User: The target is the flagellar protein FliT from Propionivibrio sp.

Target sequence: MSLLEDYTSATELTHRMLEAARTQDWEELATVGSARDSLLVAPPETLPPMSARDSQQVARLIEEMLAFHDEIADHAGSWLEHTAKLLAAFDQSDSTASSMQASNPETK

Starting minibinder, 93 residues: MDEEIIEILLEKALPRLKEAKKLKKKAEELEEYLRKHGGDNPNPKALQDFLGSLIKEVVIIMDILESIINKSDPEKVKRLLKAFKEVVEEEEE

Co-folded model of the target and the binder:
């Protein structure tokens, strides 16, 4: 019962994380993710017993969270890739200047 | 929970764990670059924290699925669990 409640709440929080990812609000995403971690922090050595019905519901919640995970990761990956390209362009300009000066990093 | 469903969820979870670790590494590299070039940008740190949360999510899901399995193909499940452990250990050692 408490596992099902925890996973239900975690799935709702993961949906909020997706909304944050869609608007590129990475700080909100990290905040909500930390709250979700509180629900998932205690993988006990002994799980409470679950009925087959509750187990199936948990499996559906896991599948839903993994689907949200895919979309969140797509948004995060796109943002990282785009940002890295912009910084590479700046670094290329900076690297060109460094190359012109880079006879020895320790100018003795 | 049906053993076939557990195997499917584990097979879905493993690539997501690998992708989250790749993205976290990219976020770490971006944060390092920004720090070296005079910036303290909260976005890469926030992404690192989030991707760490995704990694923890997948690890906990794997643990739950393992404990739900009554009797399954232990060789296949064992391989999937070993792959998860290797991905997690790559992060720290």
């Amino acid at each position: 019962m408490s596992l099902l409640e925890d996973y239900t709440s975690a799935t709702e929080l993961t949906h909020r994380m997706l909304e944050a990812a869609r608007t590129q609000d990475w700080e909100e995403l990290a905040t909500v993710g930390s709250a979700r971690d509180s629900l998932l922090v205690a993988p006990p050595e002994t799980l409470p017993p679950m009925s087959a019905r509750d187990s199936q519901q948990v499996a559906r919640l896991i599948e839903e969270m993994l689907a949200f995970h895919d979309e969140i990761a797509d948004h995060a990956g796109s943002w990282l890739e785009h940002t890295a390209k912009l910084l590479a362009a700046f670094d290329q300009s900076d690297s060109t200047a460094s190359s012109m000066q880079a006879s020895n990093p320790e100018t003795k | 929970m049906d053993e076939e469903i557990i195997e499917i969820l584990l097979e879905k979870a493993l690539p997501r764990l690998k992708e989250a670790k790749k993205l976290k590494k990219k976020a770490e590299e971006l944060e390092e670059y920004l720090r070296k070039h005079g910036g303290d940008n909260p976005n890469p740190k926030a992404l690192q924290d989030f991707l760490g949360s995704l990694i923890k999510e997948v690890v906990i899901i794997m643990d739950i699925l393992e404990s739900i399995i009554n009797k399954s193909d232990p060789e296949k499940v064992k391989r999937l669990l070993k792959a998860f452990k290797e991905v997690v250990e790559e992060e720290e050692e």

How does it sit?

Advisor: Two binder helices lie against a mostly helical surface. The first runs along target Glu63, Leu66, Leu80 and Leu87. The second reaches from target Trp26 and Trp79, past His69, to Ile62 and Met50. All structures and binding effects here are computed, not measured.

User: The first design changes the binder's arginine 16 to alanine. In the first helix, Arg16 touches target Leu66 and His69 and forms a salt bridge with Asp70. Is the prediction beneficial, detrimental or neutral?

Advisor: Beneficial in the prediction, so this becomes the baseline. Ala16 only grazes target Leu66, while binder Ile5 and Ile8 gain contacts and Leu9 loses its own. The helix may settle better without the long side chain, though the contacts offer no clear explanation.

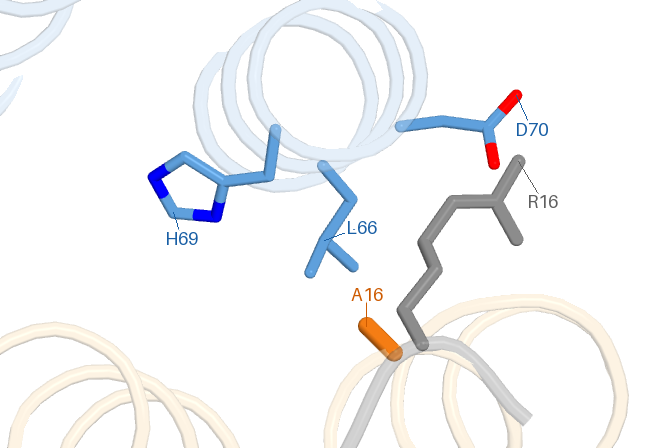
Arginine 16 to alanine near target Leu66, His69 and Asp70, with the old side chain gray, the new one orange and target residues blue. Throughout, dashed lines are the polar contacts of just the one model drawn; the text goes by what most predictions agree on, which may be fewer bonds.

User: In the second helix, leucine 54 to methionine and aspartate 63 to glutamate. They touch target His69 and Pro43, respectively. Does this help or harm predicted binding?

Advisor: Neither, really, so the baseline stays. Both keep their partners, as one might expect of conservative mutations.

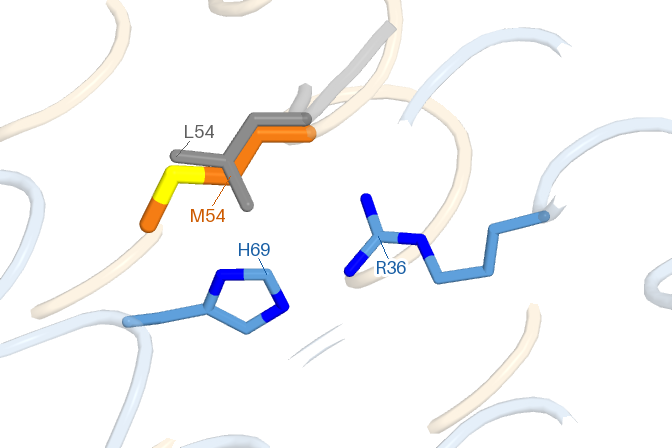
Leucine 54 to methionine, with target Arg36 and His69.

User: Histidine 37 to lysine, isoleucine 61 to methionine and isoleucine 64 to valine. His37 has no steady partner. Both isoleucines touch target Ile62, and Ile64 also meets Leu3 and Pro43. Affinity-enhancing, reducing or neutral?

Advisor: Predicted to be affinity-enhancing, and all three carry forward. Lys37 forms a salt bridge with target Asp91, flexible Met61 adds Met65 and His69, and Val64 keeps only Ile62. Charge pairing and extra packing may both contribute.

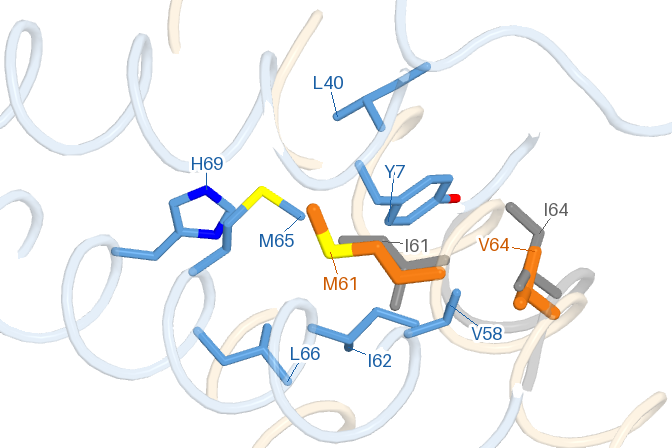
Isoleucine 61 to methionine and isoleucine 64 to valine, near target Ile62, Met65 and His69.

User: Choose a label for methionine 1 to phenylalanine, alanine 27 to methionine and valine 58 to arginine. The old residues contact target Gln56, Leu80 and Leu66, in that order.

Advisor: Strongly detrimental in the prediction, which finds no reliable binding arrangement. Placing charged arginine against a leucine could be costly, but any of these mutations might be responsible.

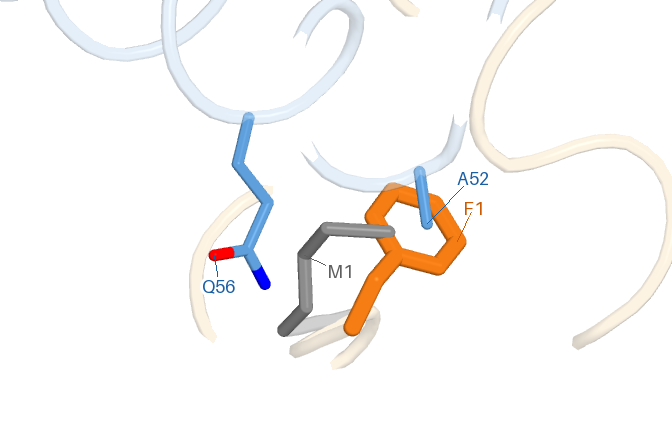
Methionine 1 to phenylalanine, with target Ala52 and Gln56.

User: Isoleucine 68 to valine, at the end of the second helix, where it rests on target Met50 and Ser55. Does it help or harm?

Advisor: It harms predicted binding. Val68 keeps target Ser55 but loses Met50, suggesting that the shorter side chain underfills this spot.

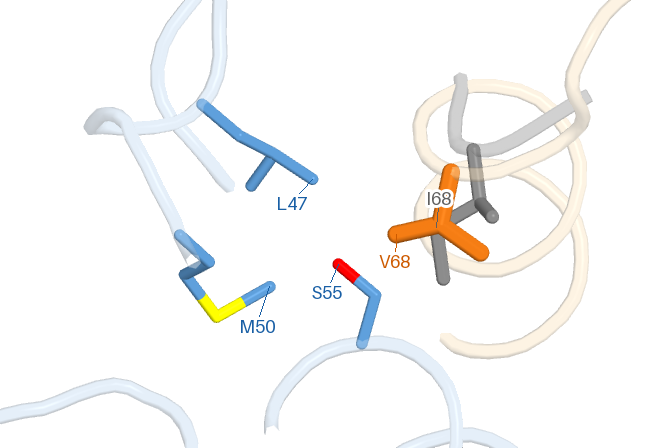
Isoleucine 68 to valine, with target Leu47, Met50 and Ser55.

User: Categorise leucine 54 to glutamine with serine 67 to alanine. These sit against target His69 and Leu47.

Advisor: Affinity-neutral, as modelled, and neither is kept. Gln54 still meets target His69, while Ala67 has no steady contact. Position 54 seems to accept an uncharged polar group.

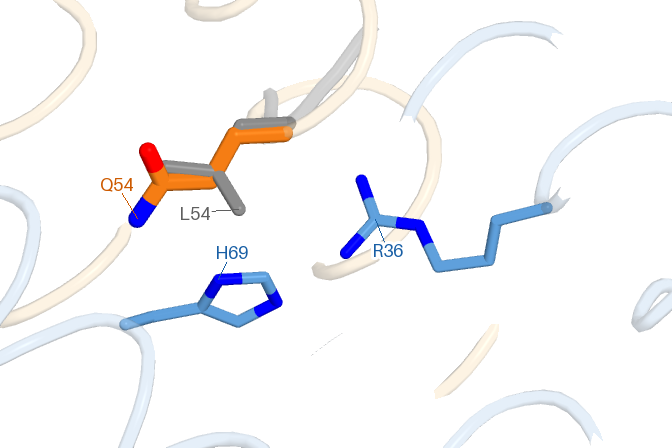
Leucine 54 to glutamine, with target Arg36 and His69.

User: Leucine 9 to isoleucine and serine 67 to lysine. Leu9 now lacks a steady partner, and Ser67 touches target Leu47. Which label?

Advisor: Predicted beneficial, and both join the baseline. Ile9 makes no steady contact either, but Lys67 stretches along the target loop at Pro43, Glu45 and Leu47. Its reach and positive charge plausibly suit that partly acidic loop, although its effect is not isolated.

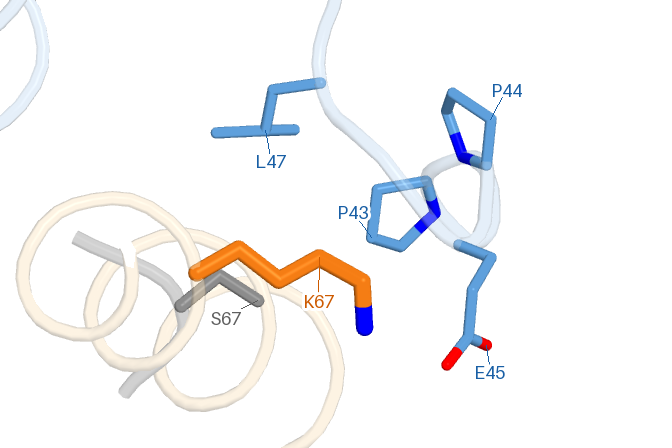
Serine 67 to lysine, with target Pro43, Pro44, Glu45 and Leu47.

User: In the second helix, proline 42 to lysine and leucine 51 to phenylalanine. Pro42 touches target Glu27, and Leu51 has no steady contact. Help or harm?

Advisor: They help predicted binding, giving a new baseline. Lys42 forms a salt bridge with target Glu27, and Phe51 reaches Ala73 and Ala76. Those small alanines probably leave room for a ring, but either mutation could account for the gain.

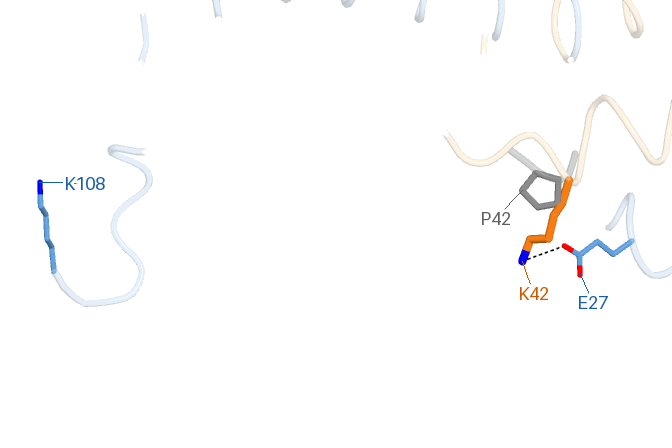
Proline 42 to lysine, with target Glu27 and Lys108.

User: Categorise isoleucine 5 to leucine, alanine 27 to phenylalanine and phenylalanine 50 to valine. Ile5 brushes target Ala59 and Glu63, Ala27 meets Leu80, and Phe50 lies against Met17, Leu29 and Ile72.

Advisor: Predicted to be sharply affinity-reducing. Leu5 touches target Ala59 and Phe27 stays on Leu80, while Val50 keeps Leu29 and adds Ala30 but loses Met17 and Ile72. Contacts with both target tryptophans also thin out. Crowding at 27 and lost packing at 50 are both candidates.

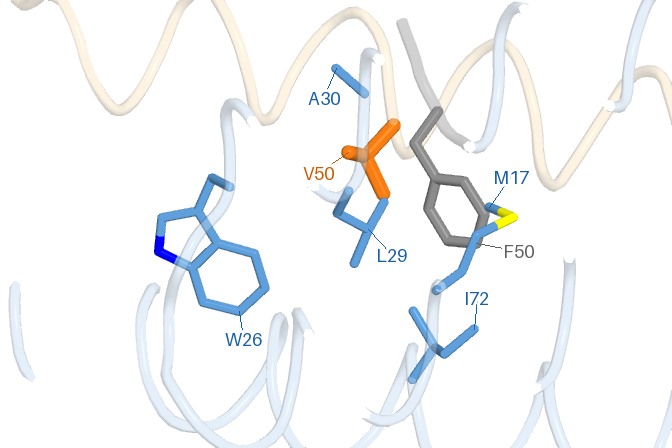
Phenylalanine 50 to valine, with target Met17, Leu29, Ala30 and Ile72.

User: Isoleucine 9 to leucine and isoleucine 68 to leucine. In this baseline, Ile9 touches target Glu63, and Ile68 touches Val58 and Ser55, with a backbone hydrogen bond to the serine. Your label?

Advisor: Neutral in the prediction, so both isoleucines stay. Leu9 loses its contact, and Leu68 lies against target Leu47 and Ser55. Unlike valine, leucine preserves the bulk at 68, which may be what matters.

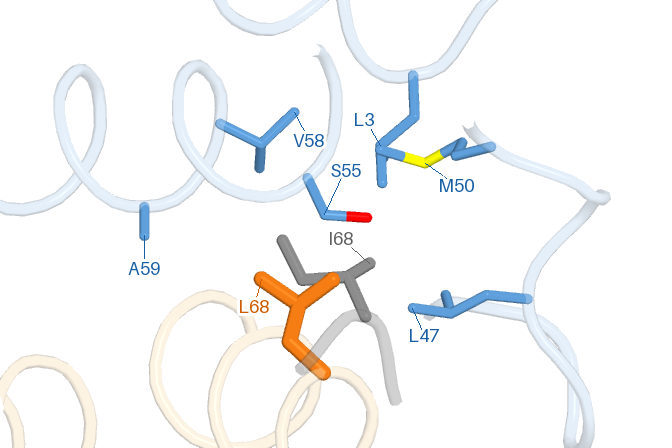
Isoleucine 68 to leucine, with target Leu47, Met50, Ser55 and Val58.

User: Alanine 27 to phenylalanine, leucine 34 to phenylalanine and alanine 46 to serine. Their target partners are Leu80, Leu87 and Trp26. Do they help?

Advisor: They harm predicted binding. Each keeps its partner, but binder Leu23 loses target Gly77 and Leu80. The nearby ring at 27 may be displacing it.

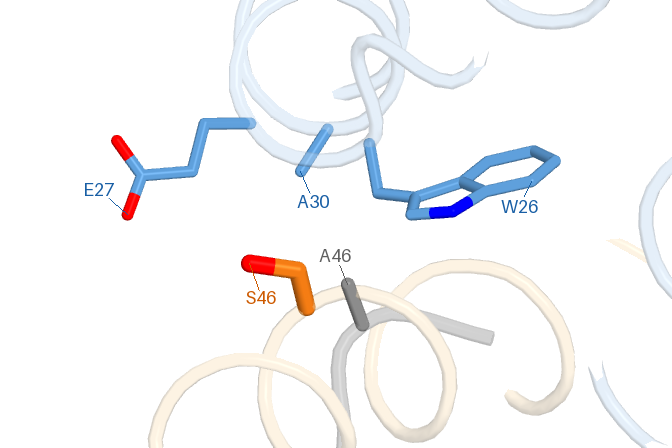
Alanine 46 to serine, with target Trp26, Glu27 and Ala30.

User: Categorise alanine 46 to serine with leucine 54 to glutamate, starting from contacts with target Trp26 and His69.

Advisor: Heavily affinity-reducing in the prediction, with no dependable docked structure. I suspect the new charge, since methionine and glutamine are tolerated at 54, but this pair cannot settle it.

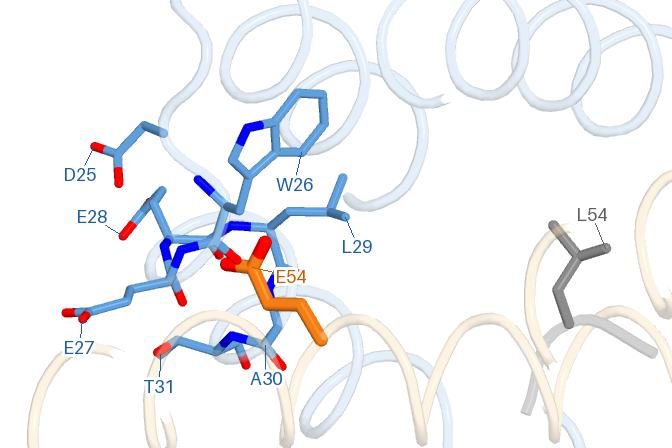
The variant carrying leucine 54 to glutamate, overlaid on the earlier pose, with target residues Asp25 to Thr31.

User: Proline 15 to lysine and phenylalanine 50 to valine. Pro15 has no steady partner, while Phe50 contacts target Met17, Leu29 and Ile72. Which label fits?

Advisor: Predicted neutral, and the baseline stands. Lys15 forms a salt bridge with target Asp70, and Val50 again touches Leu29 and Ala30. Either the bridge offsets the lost packing, or the ring matters less than it appears to.

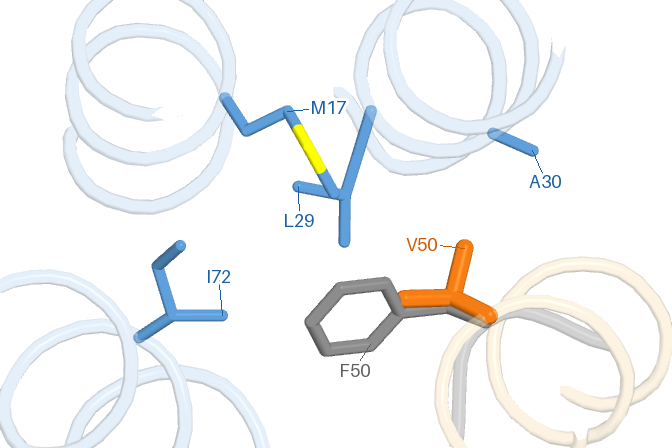
Phenylalanine 50 to valine, beside target Met17, Leu29, Ala30 and Ile72.

User: Aspartate 2 to asparagine, isoleucine 60 to threonine and isoleucine 69 to phenylalanine. Asp2 grazes target Gln56, Ile60 covers Leu40, Val41 and Ala42, and Ile69 has no steady contact. Help or harm?

Advisor: Harm, according to the prediction. Asn2 hydrogen-bonds to target Gln56 and Phe69 reaches Ser55 and Ala59, but Thr60 only skims its loop. Losing that hydrophobic cover may outweigh the additions.

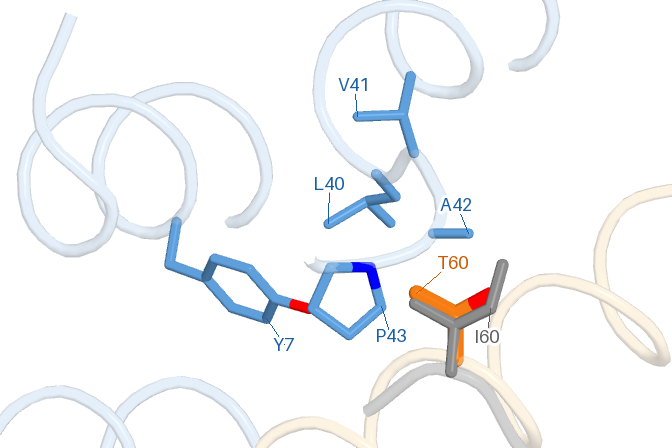
Isoleucine 60 to threonine, with target Tyr7, Leu40, Val41, Ala42 and Pro43.

User: Categorise alanine 27 to phenylalanine with alanine 46 to serine, against target Leu80 and Trp26, this time leaving Leu34 alone.

Advisor: Predicted affinity-reducing, so the pair loses even without Phe34. Phe27 keeps target Leu80 and Ser46 hydrogen-bonds to the Trp26 backbone, but binder Leu47 loses Ala76 and Leu80. Crowding around that target leucine is again plausible.

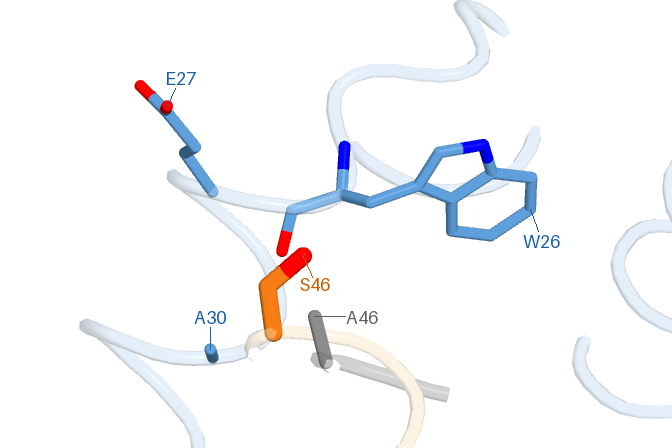
Alanine 46 to serine, beside target Trp26, Glu27 and Ala30.

User: Alanine 27 to leucine and leucine 47 to isoleucine. Both touch target Leu80, and Leu47 also meets Trp26, Ala76 and Trp79. Beneficial, detrimental or neutral?

Advisor: Very detrimental, as computed. The binder shifts, and neither new residue holds a steady contact. Extra bulk at 27, or branching near the backbone at 47, may spoil a close fit.

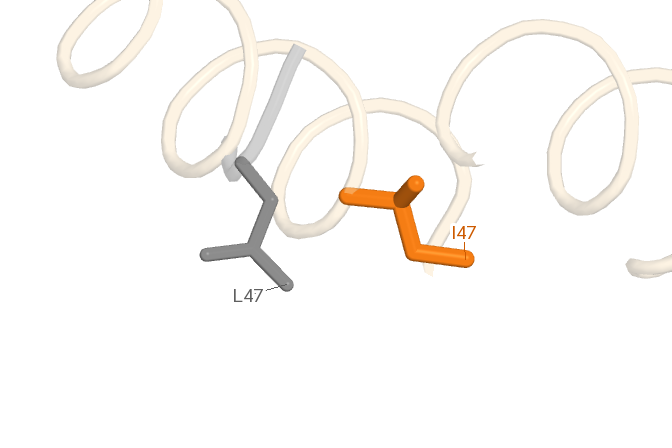
Leucine 47 to isoleucine, with the old binder overlaid on the new pose and no target residue near enough to draw.

User: Leucine 54 to glutamate alone, where leucine touches target His69. Does it help or harm?

Advisor: It greatly harms predicted binding, leaving no reliable pose. This mutation suffices without Ser46. Since similarly sized glutamine is tolerated, the likely cost is burying a negative charge.

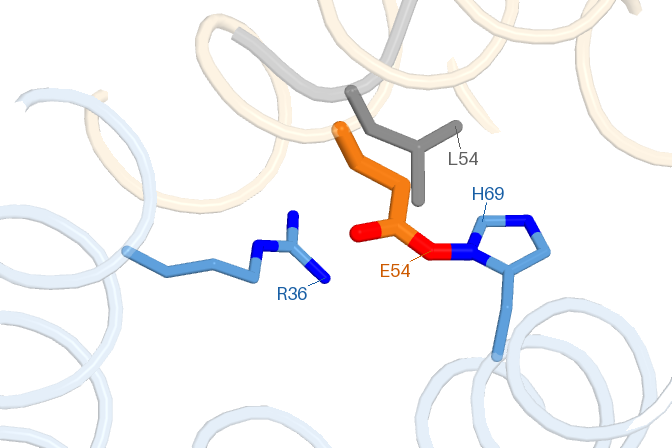
Leucine 54 to glutamate, with target Arg36 and His69.

User: Categorise alanine 46 to methionine, next to target Trp26.

Advisor: Affinity-neutral in the prediction, so it is not kept. Met46 adds target Glu27 and Ala30, while binder Leu30 loses Trp79. There seems to be room here, but little reward for filling it.

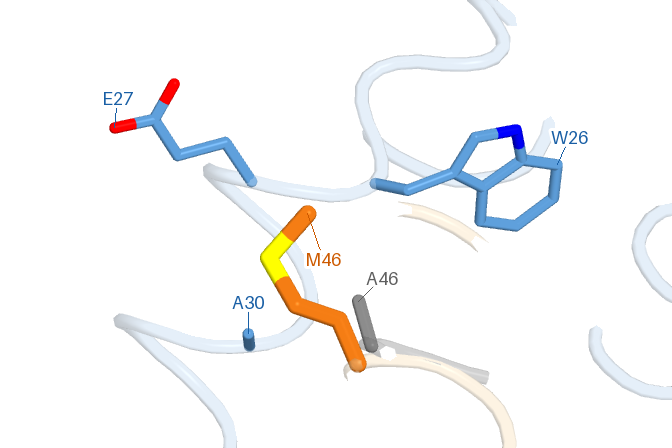
Alanine 46 to methionine, with target Trp26, Glu27 and Ala30.

User: Lysine 26 to isoleucine and alanine 27 to lysine. Lys26 brushes target Leu80, and Ala27 rests on it. Your label?

Advisor: Predicted to be strongly detrimental. Ile26 still only brushes target Leu80, Lys27 has no steady contact, and binder Leu23 loses Gly77 and Leu80. A long, charged side chain probably fits this hydrophobic spot poorly.

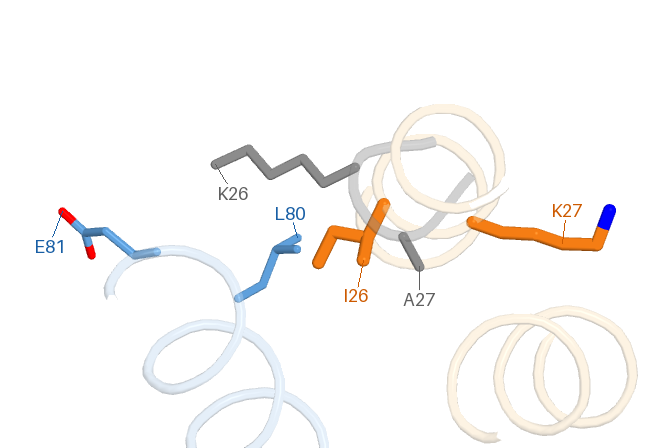
Lysine 26 to isoleucine and alanine 27 to lysine, with target Leu80 and Glu81.

User: Which design is best overall?

Advisor: The baseline that introduces Lys42 and Phe51, also carrying Ile9, Ala16, Lys37, Met61, Val64 and Lys67. Its predicted binding is far better than the start's, with a confidently modelled interface.

Final sequence: MDEEIIEIILEKALPALKEAKKLKKKAEELEEYLRKKGGDNKNPKALQDFFGSLIKEVVIMMDVLEKIINKSDPEKVKRLLKAFKEVVEEEEE

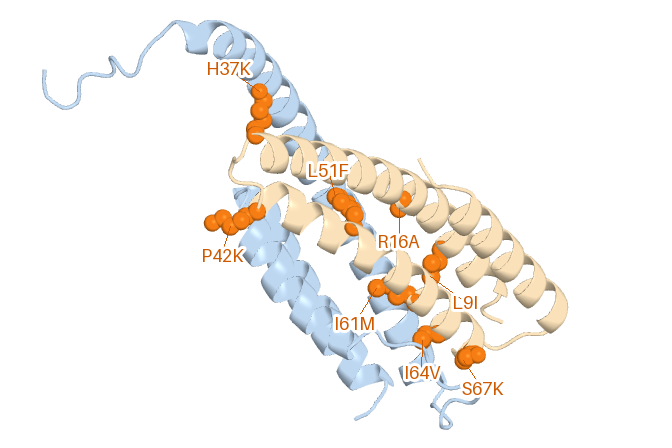
The final complex, with the target pale blue, the binder pale orange and side chains that differ from the start as orange spheres.

User: What does this target want from a binder?

Advisor: The predictions favor a long hydrophobic contact. Binder Leu23, Ala27, Leu30 and Leu47 cover the target's Trp79 and Leu80 region, with Phe51 over Ala73 and Ala76. Ile60 and Met61 cover target Leu40, Ile62 and Met65 between them, and position 68 prefers isoleucine or leucine to valine. Phe50 contributes packing but may be replaceable.

Toward the edges, they favor lysines at 37, 42 and 67, near target Asp91, Glu27 and Glu45, though each arrives with other mutations. Extra contacts alone guarantee nothing, and alanine outperforms a salt-bridging arginine at 16.

The clearest thing to avoid is negative charge at 54. Keeping 27 small also looks prudent: every design enlarging it fares worse, although none changes it alone. The predictions likewise caution, less firmly, against isoleucine at 47, arginine at 58 and threonine at 60.